How does a small helical protein grip a surface where greasy side chains lie among charges and loop backbone? That was the problem posed by this site on the protein FAM72A. Covering hydrophobic groups generally pays, but polar groups covered along with them lose their water and need new partners.

The target sequence: MSTSSCSFKDRRVSILCCKFCKQVLSSRGMKAVLLADTEIDLFSTDIPPTNAVDFIGRCYFTEICKCKLKDIACLKCGNIVGYHVIVPCCSCLLSCNNGHFWMFHSQAVYGINRLDSTGVNFLLWGNLPEVEENTDEDMLDISAEECIR

The starting minibinder, 77 residues long: NLRKQAKKKLKKMIKQVKDSKDEELIDLAFYLRNVKKSVKYLKSDEDLIQFFEMMSEVYEQLLDKHGIEYKEYKLKQ

Structure prediction before any mutation:
Amino acid sequence: MSTSSCSFKDRRVSILCCKFCKQVLSSRGMKAVLLADTEIDLFSTDIPPTNAVDFIGRCYFTEICKCKLKDIACLKCGNIVGYHVIVPCCSCLLSCNNGHFWMFHSQAVYGINRLDSTGVNFLLWGNLPEVEENTDEDMLDISAEECIR
Amino acid sequence: NLRKQAKKKLKKMIKQVKDSKDEELIDLAFYLRNVKKSVKYLKSDEDLIQFFEMMSEVYEQLLDKHGIEYKEYKLKQ
Repeated sequence: MSTSSCSFKDRRVSILCCKFCKQVLSSRGMKAVLLADTEIDLFSTDIPPTNAVDFIGRCYFTEICKCKLKDIACLKCGNIVGYHVIVPCCSCLLSCNNGHFWMFHSQAVYGINRLDSTGVNFLLWGNLPEVEENTDEDMLDISAEECIR
Repeated sequence: NLRKQAKKKLKKMIKQVKDSKDEELIDLAFYLRNVKKSVKYLKSDEDLIQFFEMMSEVYEQLLDKHGIEYKEYKLKQ
């Protein structure tokens, strides 16, 4: 039985902004909670926010698993705002249960809910168009397995 | 090649559950779509295979719970 908290498709899309300088970091934010510790509030996004952040410091590993992370900093002000999961391990992927690999600390980033095209409803994740094209991966293995059905 | 195989299998897994009315399976579909977007960032073949095995076990348990038949979704090297 699901709680009254909604499934991911019903979650609101947020504009994520740096708390220190107000620079927009991403237009595709989701409020998230780390499953390993539900007291840790995060925002996450699916598309690399590389026009507004850059990597800082060295890659590091989480204490519990071999997940490789690297911190990201706001390009405008230089403050650390979150991290990217460079090489996710199984634990880390399962912990982040929405499948997003770009994380922002709620201490450094705030969100502003976006409106849909009607201007009267919140934009929801299930209403976002697919952004990435699956262009050239349809070749060889189609004949081997999928084509039978 | 391994990443193409993973994307193809994820596409089938998503198709199996995308029309469900059950919130747990709807969330699984959302998760699988996002993992599919991220496969190209999984640079280690060993990590990709290990992840896919764990994810497939969870997927299979959820499908069993809901009485849905499934095919094996292991990556081959």

Every structure and change in binding described here was computed, not measured.

At the start, the binder's second helix laid Phe30 against target Phe8 and Trp125, while its third helix rested on target Cys90 and Leu93. Each mutant was built on, and compared with, the best design so far, which I will call the template.

## Mutant 1: position 43

Engineered into the starting design, p.Lys43Glu tightened predicted binding. Neither side chain at this binder loop position held a steady contact with the target. The binder did shift, and its Asn34 gained a hydrogen bond to target His100, so the charge reversal may have acted indirectly. This mutant became the template.

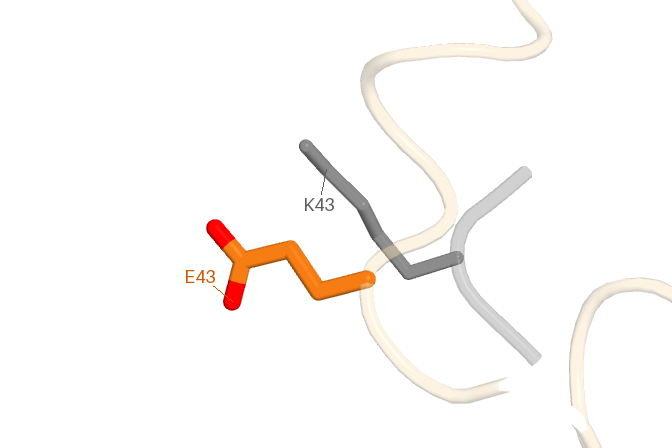
The p.Lys43Glu edit, old side chain gray and new orange; target residues, blue in close-ups, were too distant to draw here. Throughout, dashed lines are the polar contacts of just the one model drawn; a bond that most other predictions lack is treated as absent in the text.

## Mutant 2: positions 30 and 38

For p.Phe30Tyr/p.Ser38Asn, the predicted outcome was a large gain of affinity. In helix 2, Tyr30 kept an aromatic ring against target Phe8, gave up target Met30 and Trp125, and added hydrogen bonds to target Asp46 and His100. Asn38 kept serine's contact with target Phe101, reached target His84 and hydrogen-bonded to target Trp102.

The binder shifted, and its Asp27 traded hydrogen bonds for a salt bridge to target Lys9. Both edits plausibly supplied partners for polar groups beside aromatic surface, though their contributions could not be separated. Both were carried forward.

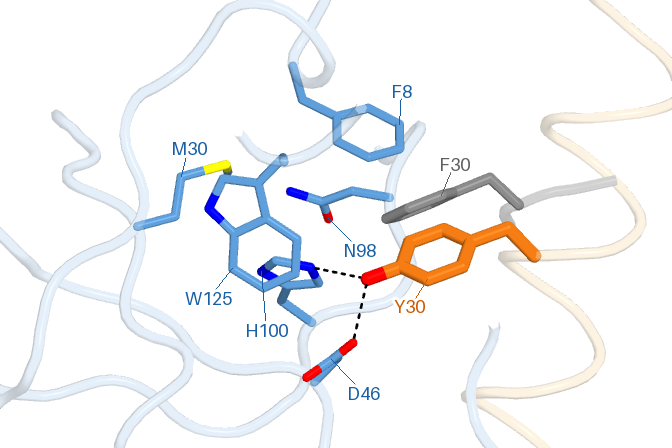
The p.Phe30Tyr edit with target Phe8, Asp46 and His100.

## Mutant 3: position 38

Given p.Asn38Pro, the binder was expected to bind far worse. Asparagine had touched target His84 and Phe101 and bonded to Trp102; with proline, the binder could not be placed reliably. Proline cannot make that side-chain hydrogen bond and lacks the backbone NH a helix uses, so it may also have distorted helix 2. Asn38 stayed.

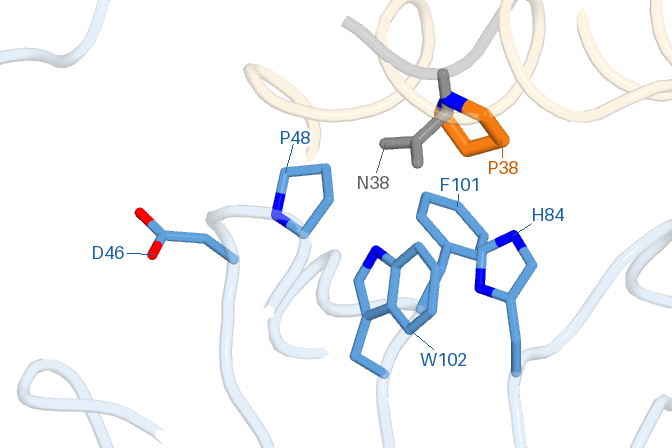
The p.Asn38Pro edit with target His84, Phe101 and Trp102.

## Mutant 4: position 33

Per the model, p.Arg33Glu probably did not alter affinity. This helix 2 arginine had formed salt bridges with target Glu130 and Glu133, whereas glutamate sat near the like charges of target Glu130 and Glu132. A new bridge from binder Lys18 to target Glu130 may have offset the cost. The edit was not kept.

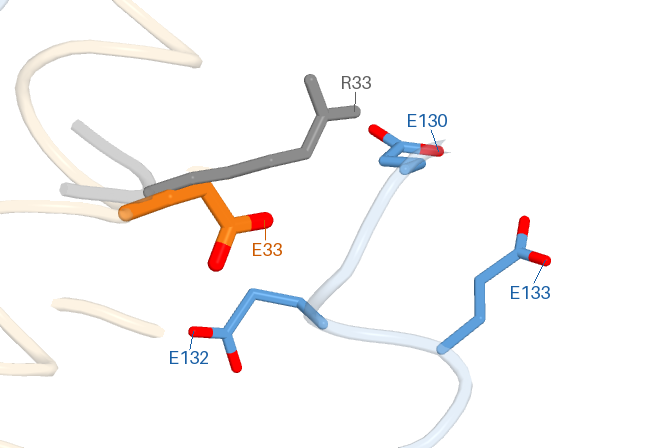
The p.Arg33Glu edit with target Glu130, Glu132 and Glu133.

## Mutant 5: position 7

Introduced into the template, p.Lys7Phe loosened predicted binding. The lysine, in helix 1, had only grazed target Glu137, while phenylalanine lay against both Glu137 and Leu140. Added contact did not explain the loss; perhaps this acidic stretch suited a positive charge better than a nonpolar ring. Lys7 was retained.

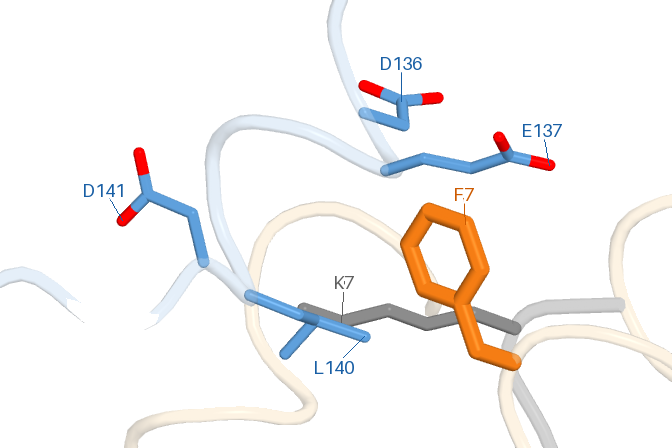
The p.Lys7Phe edit with target Glu137 and Leu140.

## Mutant 6: positions 27, 42 and 43

For p.Asp27Glu/p.Leu42Phe/p.Glu43Trp, the prediction was a loss of affinity. Lengthening the acid at position 27 in helix 2 went with losing its salt bridge to target Lys9. In the loop, Phe42 met target Val87 where leucine had met Ile86. Trp43 covered target Phe55, Lys70 and Ile86, but could not replace the salt bridge that Glu43 had by then formed with that lysine. Lost charge pairing may have outweighed the aromatic packing, though no single edit could be blamed. All were dropped.

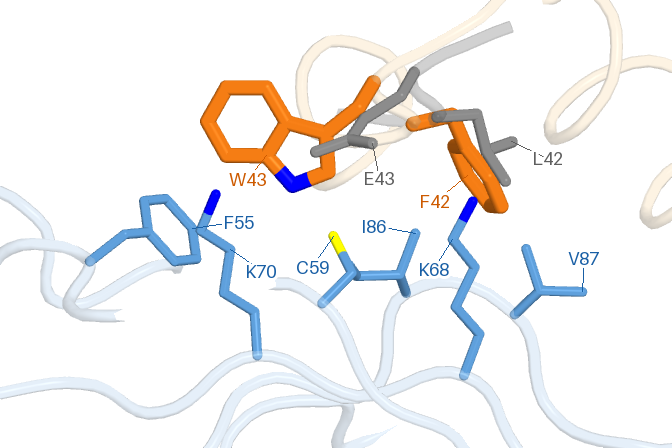
The p.Leu42Phe/p.Glu43Trp edits with target Phe55, Lys70, Ile86 and Val87.

## Mutant 7: positions 30 and 42

With p.Tyr30His/p.Leu42Asp, the binder was predicted to bind far worse. His30 kept neither tyrosine's packing around target Phe8 nor its hydrogen bonds to target Asp46 and His100, and Asp42 lost leucine's hold on target Ile86. The binder moved, and its Tyr31 left target Leu93 and Phe101. Histidine may have been too short, and a carboxylate is a poor neighbor for isoleucine; either could have contributed. The template stood.

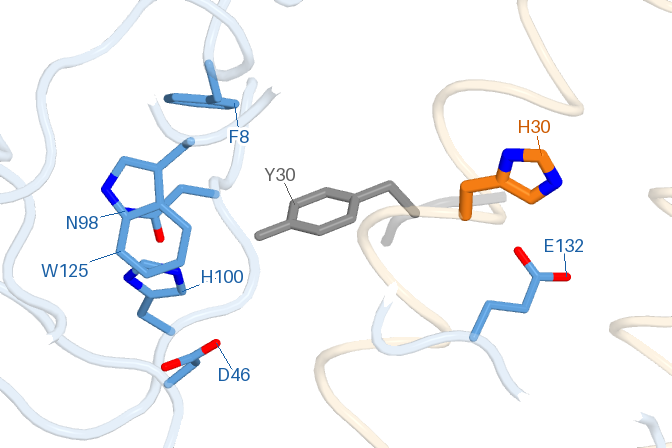
The p.Tyr30His edit with target Phe8, Asp46 and His100.

## Mutant 8: position 4

According to the model, p.Lys4Arg probably left affinity unchanged. Lysine had just brushed target Asp138, and arginine found no lasting partner. That seemed consistent with a charge-preserving swap on helix 1, at the fringe of the interface. The edit was set aside.

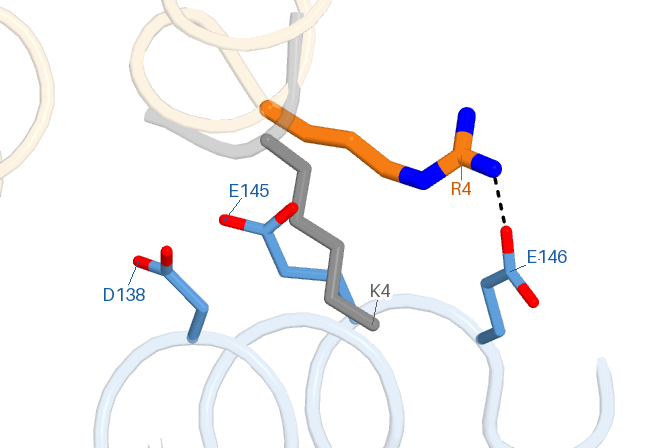
The p.Lys4Arg edit with target Asp138, Glu145 and Glu146.

## Mutant 9: position 58

Built into the template, p.Val58Thr preserved predicted binding. Valine in helix 3 had rested on target Leu93, and threonine rested on neighboring Leu94. Their similar branched shapes may have made the hydroxyl tolerable, even as contacts with target Lys9 and Ile86 lapsed elsewhere. Valine remained.

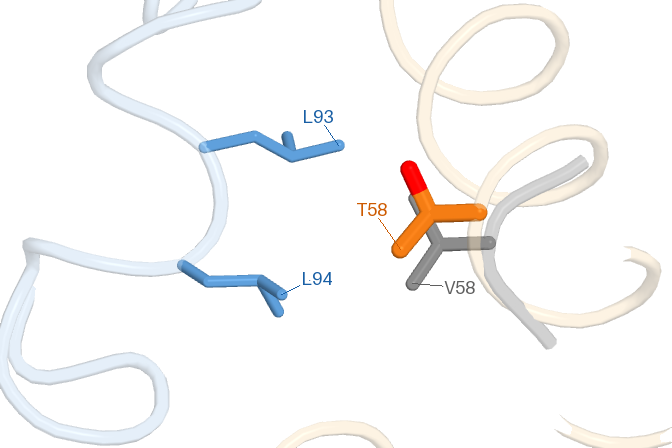
The p.Val58Thr edit with target Leu93 and Leu94.

## Mutant 10: positions 4, 31 and 37

For p.Lys4Arg/p.Tyr31Met/p.Lys37Arg, the computed outcome was a gain of affinity. In helix 2, Arg37 lay against target Ile47 and Pro48, which lysine had only skimmed. Met31 retained tyrosine's contacts with target Leu93 and Gly99 but released Phe101. Elsewhere, binder Gln50 and Phe51 reached target Val87, while binder Asp27 lost its salt bridge.

Arg4 again had no steady partner and had been neutral alone, which pointed toward the helix 2 edits. Arginine's broad end may have offered more packing surface, and flexible methionine may have let the helices settle. All three edits entered the template.

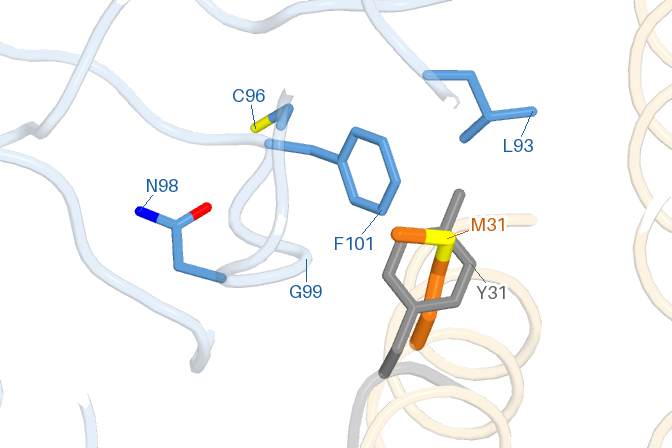
The p.Tyr31Met edit with target Leu93, Gly99 and Phe101.

## Mutant 11: positions 24, 36 and 50

Given p.Glu24His/p.Lys36Arg/p.Gln50Asp, the binder was expected to bind about as before. In helix 2, position 24 engaged nothing steadily in either form, and position 36 moved its salt bridge from target Asp138 to Glu133. In helix 3, Asp50 lost glutamine's contact with target Val87. New salt bridges from binder Lys7 and Lys18 perhaps balanced that loss. None of the edits was adopted.

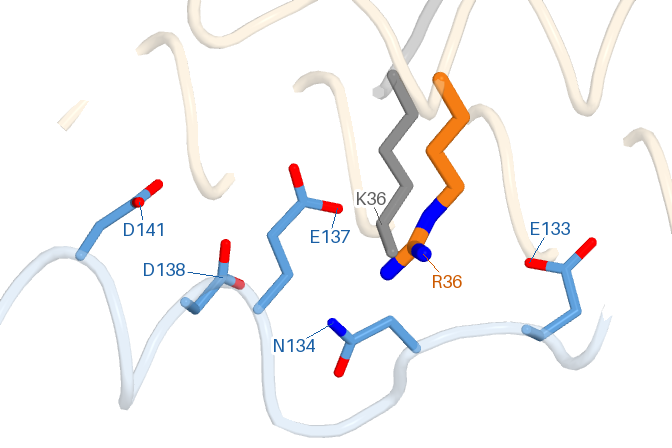
The p.Lys36Arg edit with target Glu133 and Asp138.

## Mutant 12: position 54

Per the model, p.Met54Gln probably made no difference to affinity. The helix 3 methionine had leaned on target Cys90, whereas glutamine only skirted that residue and its neighbors. Binder Val58 picked up target Leu93, possibly compensating for the lighter contact. The template kept methionine.

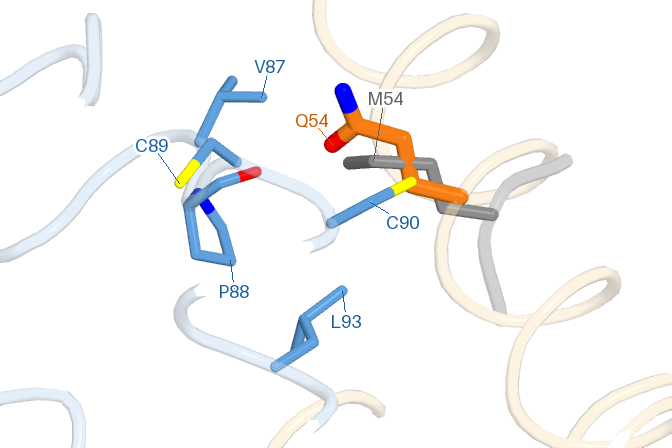
The p.Met54Gln edit with target Val87, Cys90 and Leu93.

## Mutant 13: positions 11 and 31

Engineered into the template, p.Lys11Trp/p.Met31Phe left predicted binding about level. In helix 1, Lys11 had scarcely reached target Asp138, and tryptophan found nothing to hold. Phe31 kept methionine's contacts with target Leu93 and Gly99 and added Asn98, while binder Phe51 and Met55 lost some packing. Contact seemed redistributed rather than improved, and neither edit was retained.

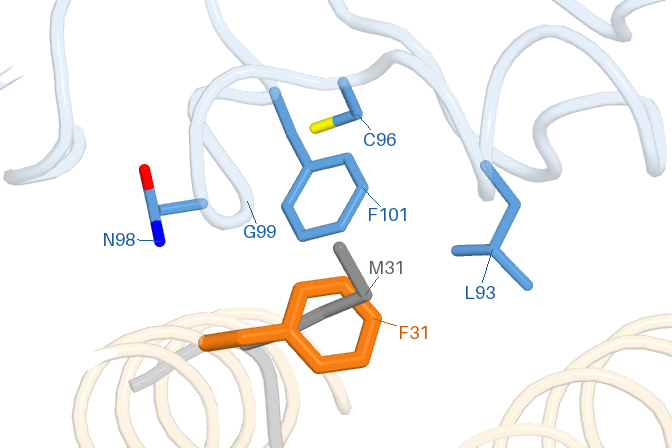
The p.Met31Phe edit with target Leu93, Asn98 and Gly99.

## Mutant 14: positions 34 and 58

For p.Asn34Tyr/p.Val58Met, the predicted outcome was a large loss of affinity. Asn34 in helix 2 had hydrogen-bonded to the backbone of target Gly99. Tyrosine spread along the target from Gly99 to Trp102 and bonded to the backbone of Phe101 instead. Met58 touched target Leu94 as valine had, and binder Glu43 lost target Ile86.

The contacts did not readily explain so large a fall. A bulky ring may have fitted poorly against this target loop, but that edit was never tested alone. Both were discarded.

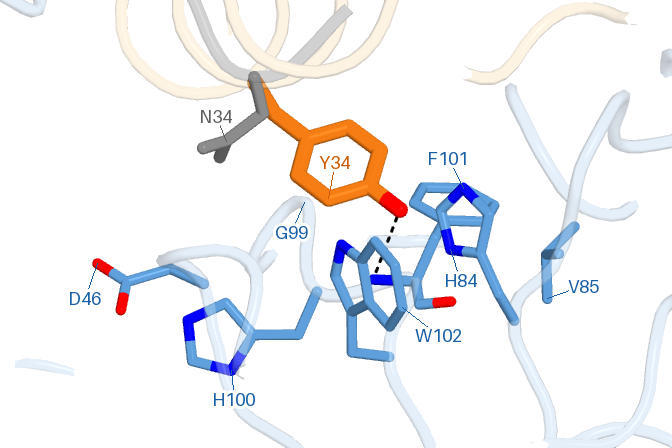
The p.Asn34Tyr edit with target Gly99, His100, Phe101 and Trp102.

## Mutant 15: position 36

With p.Lys36Arg alone, the binder was predicted to bind no differently. Lysine's salt bridge to target Asp138 gave way to a glancing contact with target Asn134. That bridge therefore seemed dispensable, as exposed ion pairs often are. The template was unchanged.

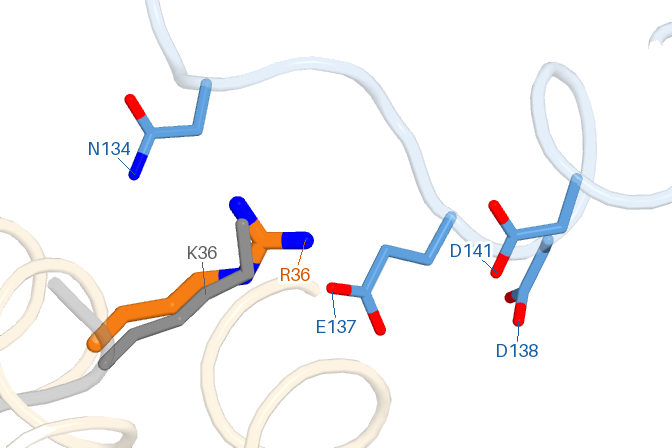
The p.Lys36Arg edit with target Asn134 and Asp138.

## Mutant 16: positions 37 and 43

In the model, p.Arg37Lys/p.Glu43Lys probably lowered affinity. Both edits restored starting residues. Lys37 held target Pro48 but let go of Ile47, and Lys43 lost glutamate's packing against target Cys59 and Ile86, along with its salt bridge to target Lys70. A positive charge plausibly suited that neighborhood poorly, in agreement with the first mutant, though position 37 may have shared the cost. Arg37 and Glu43 stayed.

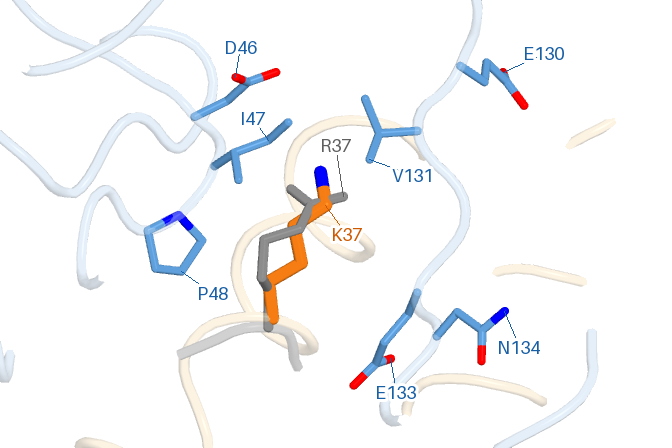
The p.Arg37Lys edit with target Ile47 and Pro48.

## Mutant 17: position 55

Placed in the template, p.Met55Ile preserved predicted binding. Both side chains reached from helix 3 to target Leu93, suggesting that either hydrophobic shape served. Binder Glu43 and Gln50 lost contact with target Ile86 and Val87, respectively, at no evident cost. The edit was not carried forward.

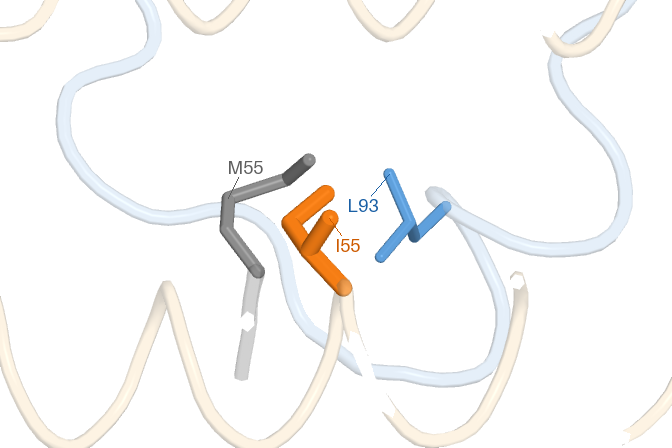
The p.Met55Ile edit with target Leu93.

## What the target wanted

The best design overall was mutant 10, predicted to bind far better than the start, with a confidently modelled interface. It carried p.Lys4Arg/p.Phe30Tyr/p.Tyr31Met/p.Lys37Arg/p.Ser38Asn/p.Lys43Glu.

Its sequence: NLRRQAKKKLKKMIKQVKDSKDEELIDLAYMLRNVKRNVKYLESDEDLIQFFEMMSEVYEQLLDKHGIEYKEYKLKQ

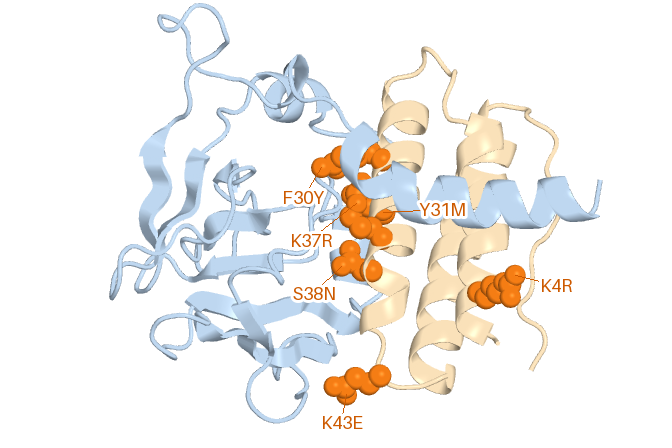
The final complex, target pale blue and binder pale orange, with side chains that differ from the start as orange spheres.

The predictions favored a second helix that combined packing with well-placed hydrogen bonds: tyrosine at binder position 30 for target Phe8, Asp46 and His100, a compact asparagine at 34 for the backbone of target Gly99, and asparagine at 38 for target Trp102. Alongside these, they favored arginine at 37 over target Ile47 and Pro48, with methionine or phenylalanine at 31 against target Leu93. Binder Tyr41, never varied, covered target Phe55 and Trp102. Most of these preferences were inferred from combined edits.

In the binder's loop, the favored pairing was leucine at 42 on target Ile86 and glutamate at 43 beside target Lys70. Helix 3 supplied largely hydrophobic cover for target Val87, Cys90, Leu93 and Leu94, and tolerated similarly sized replacements at 54, 55 and 58; its untested Asp47 paired with target Lys68. Changing the charged residues at binder positions 4, 33 and 36 individually made little predicted difference.

The predictions argued against proline at 38, phenylalanine at 7 and lysine at 43, and against the combinations that shortened 30 while charging 42, enlarged 34 and 58, or lengthened 27 while making the loop aromatic. Extra bulk alone earned no reliable reward. What they favored was hydrophobic contact that also gave the target's nearby polar groups a partner.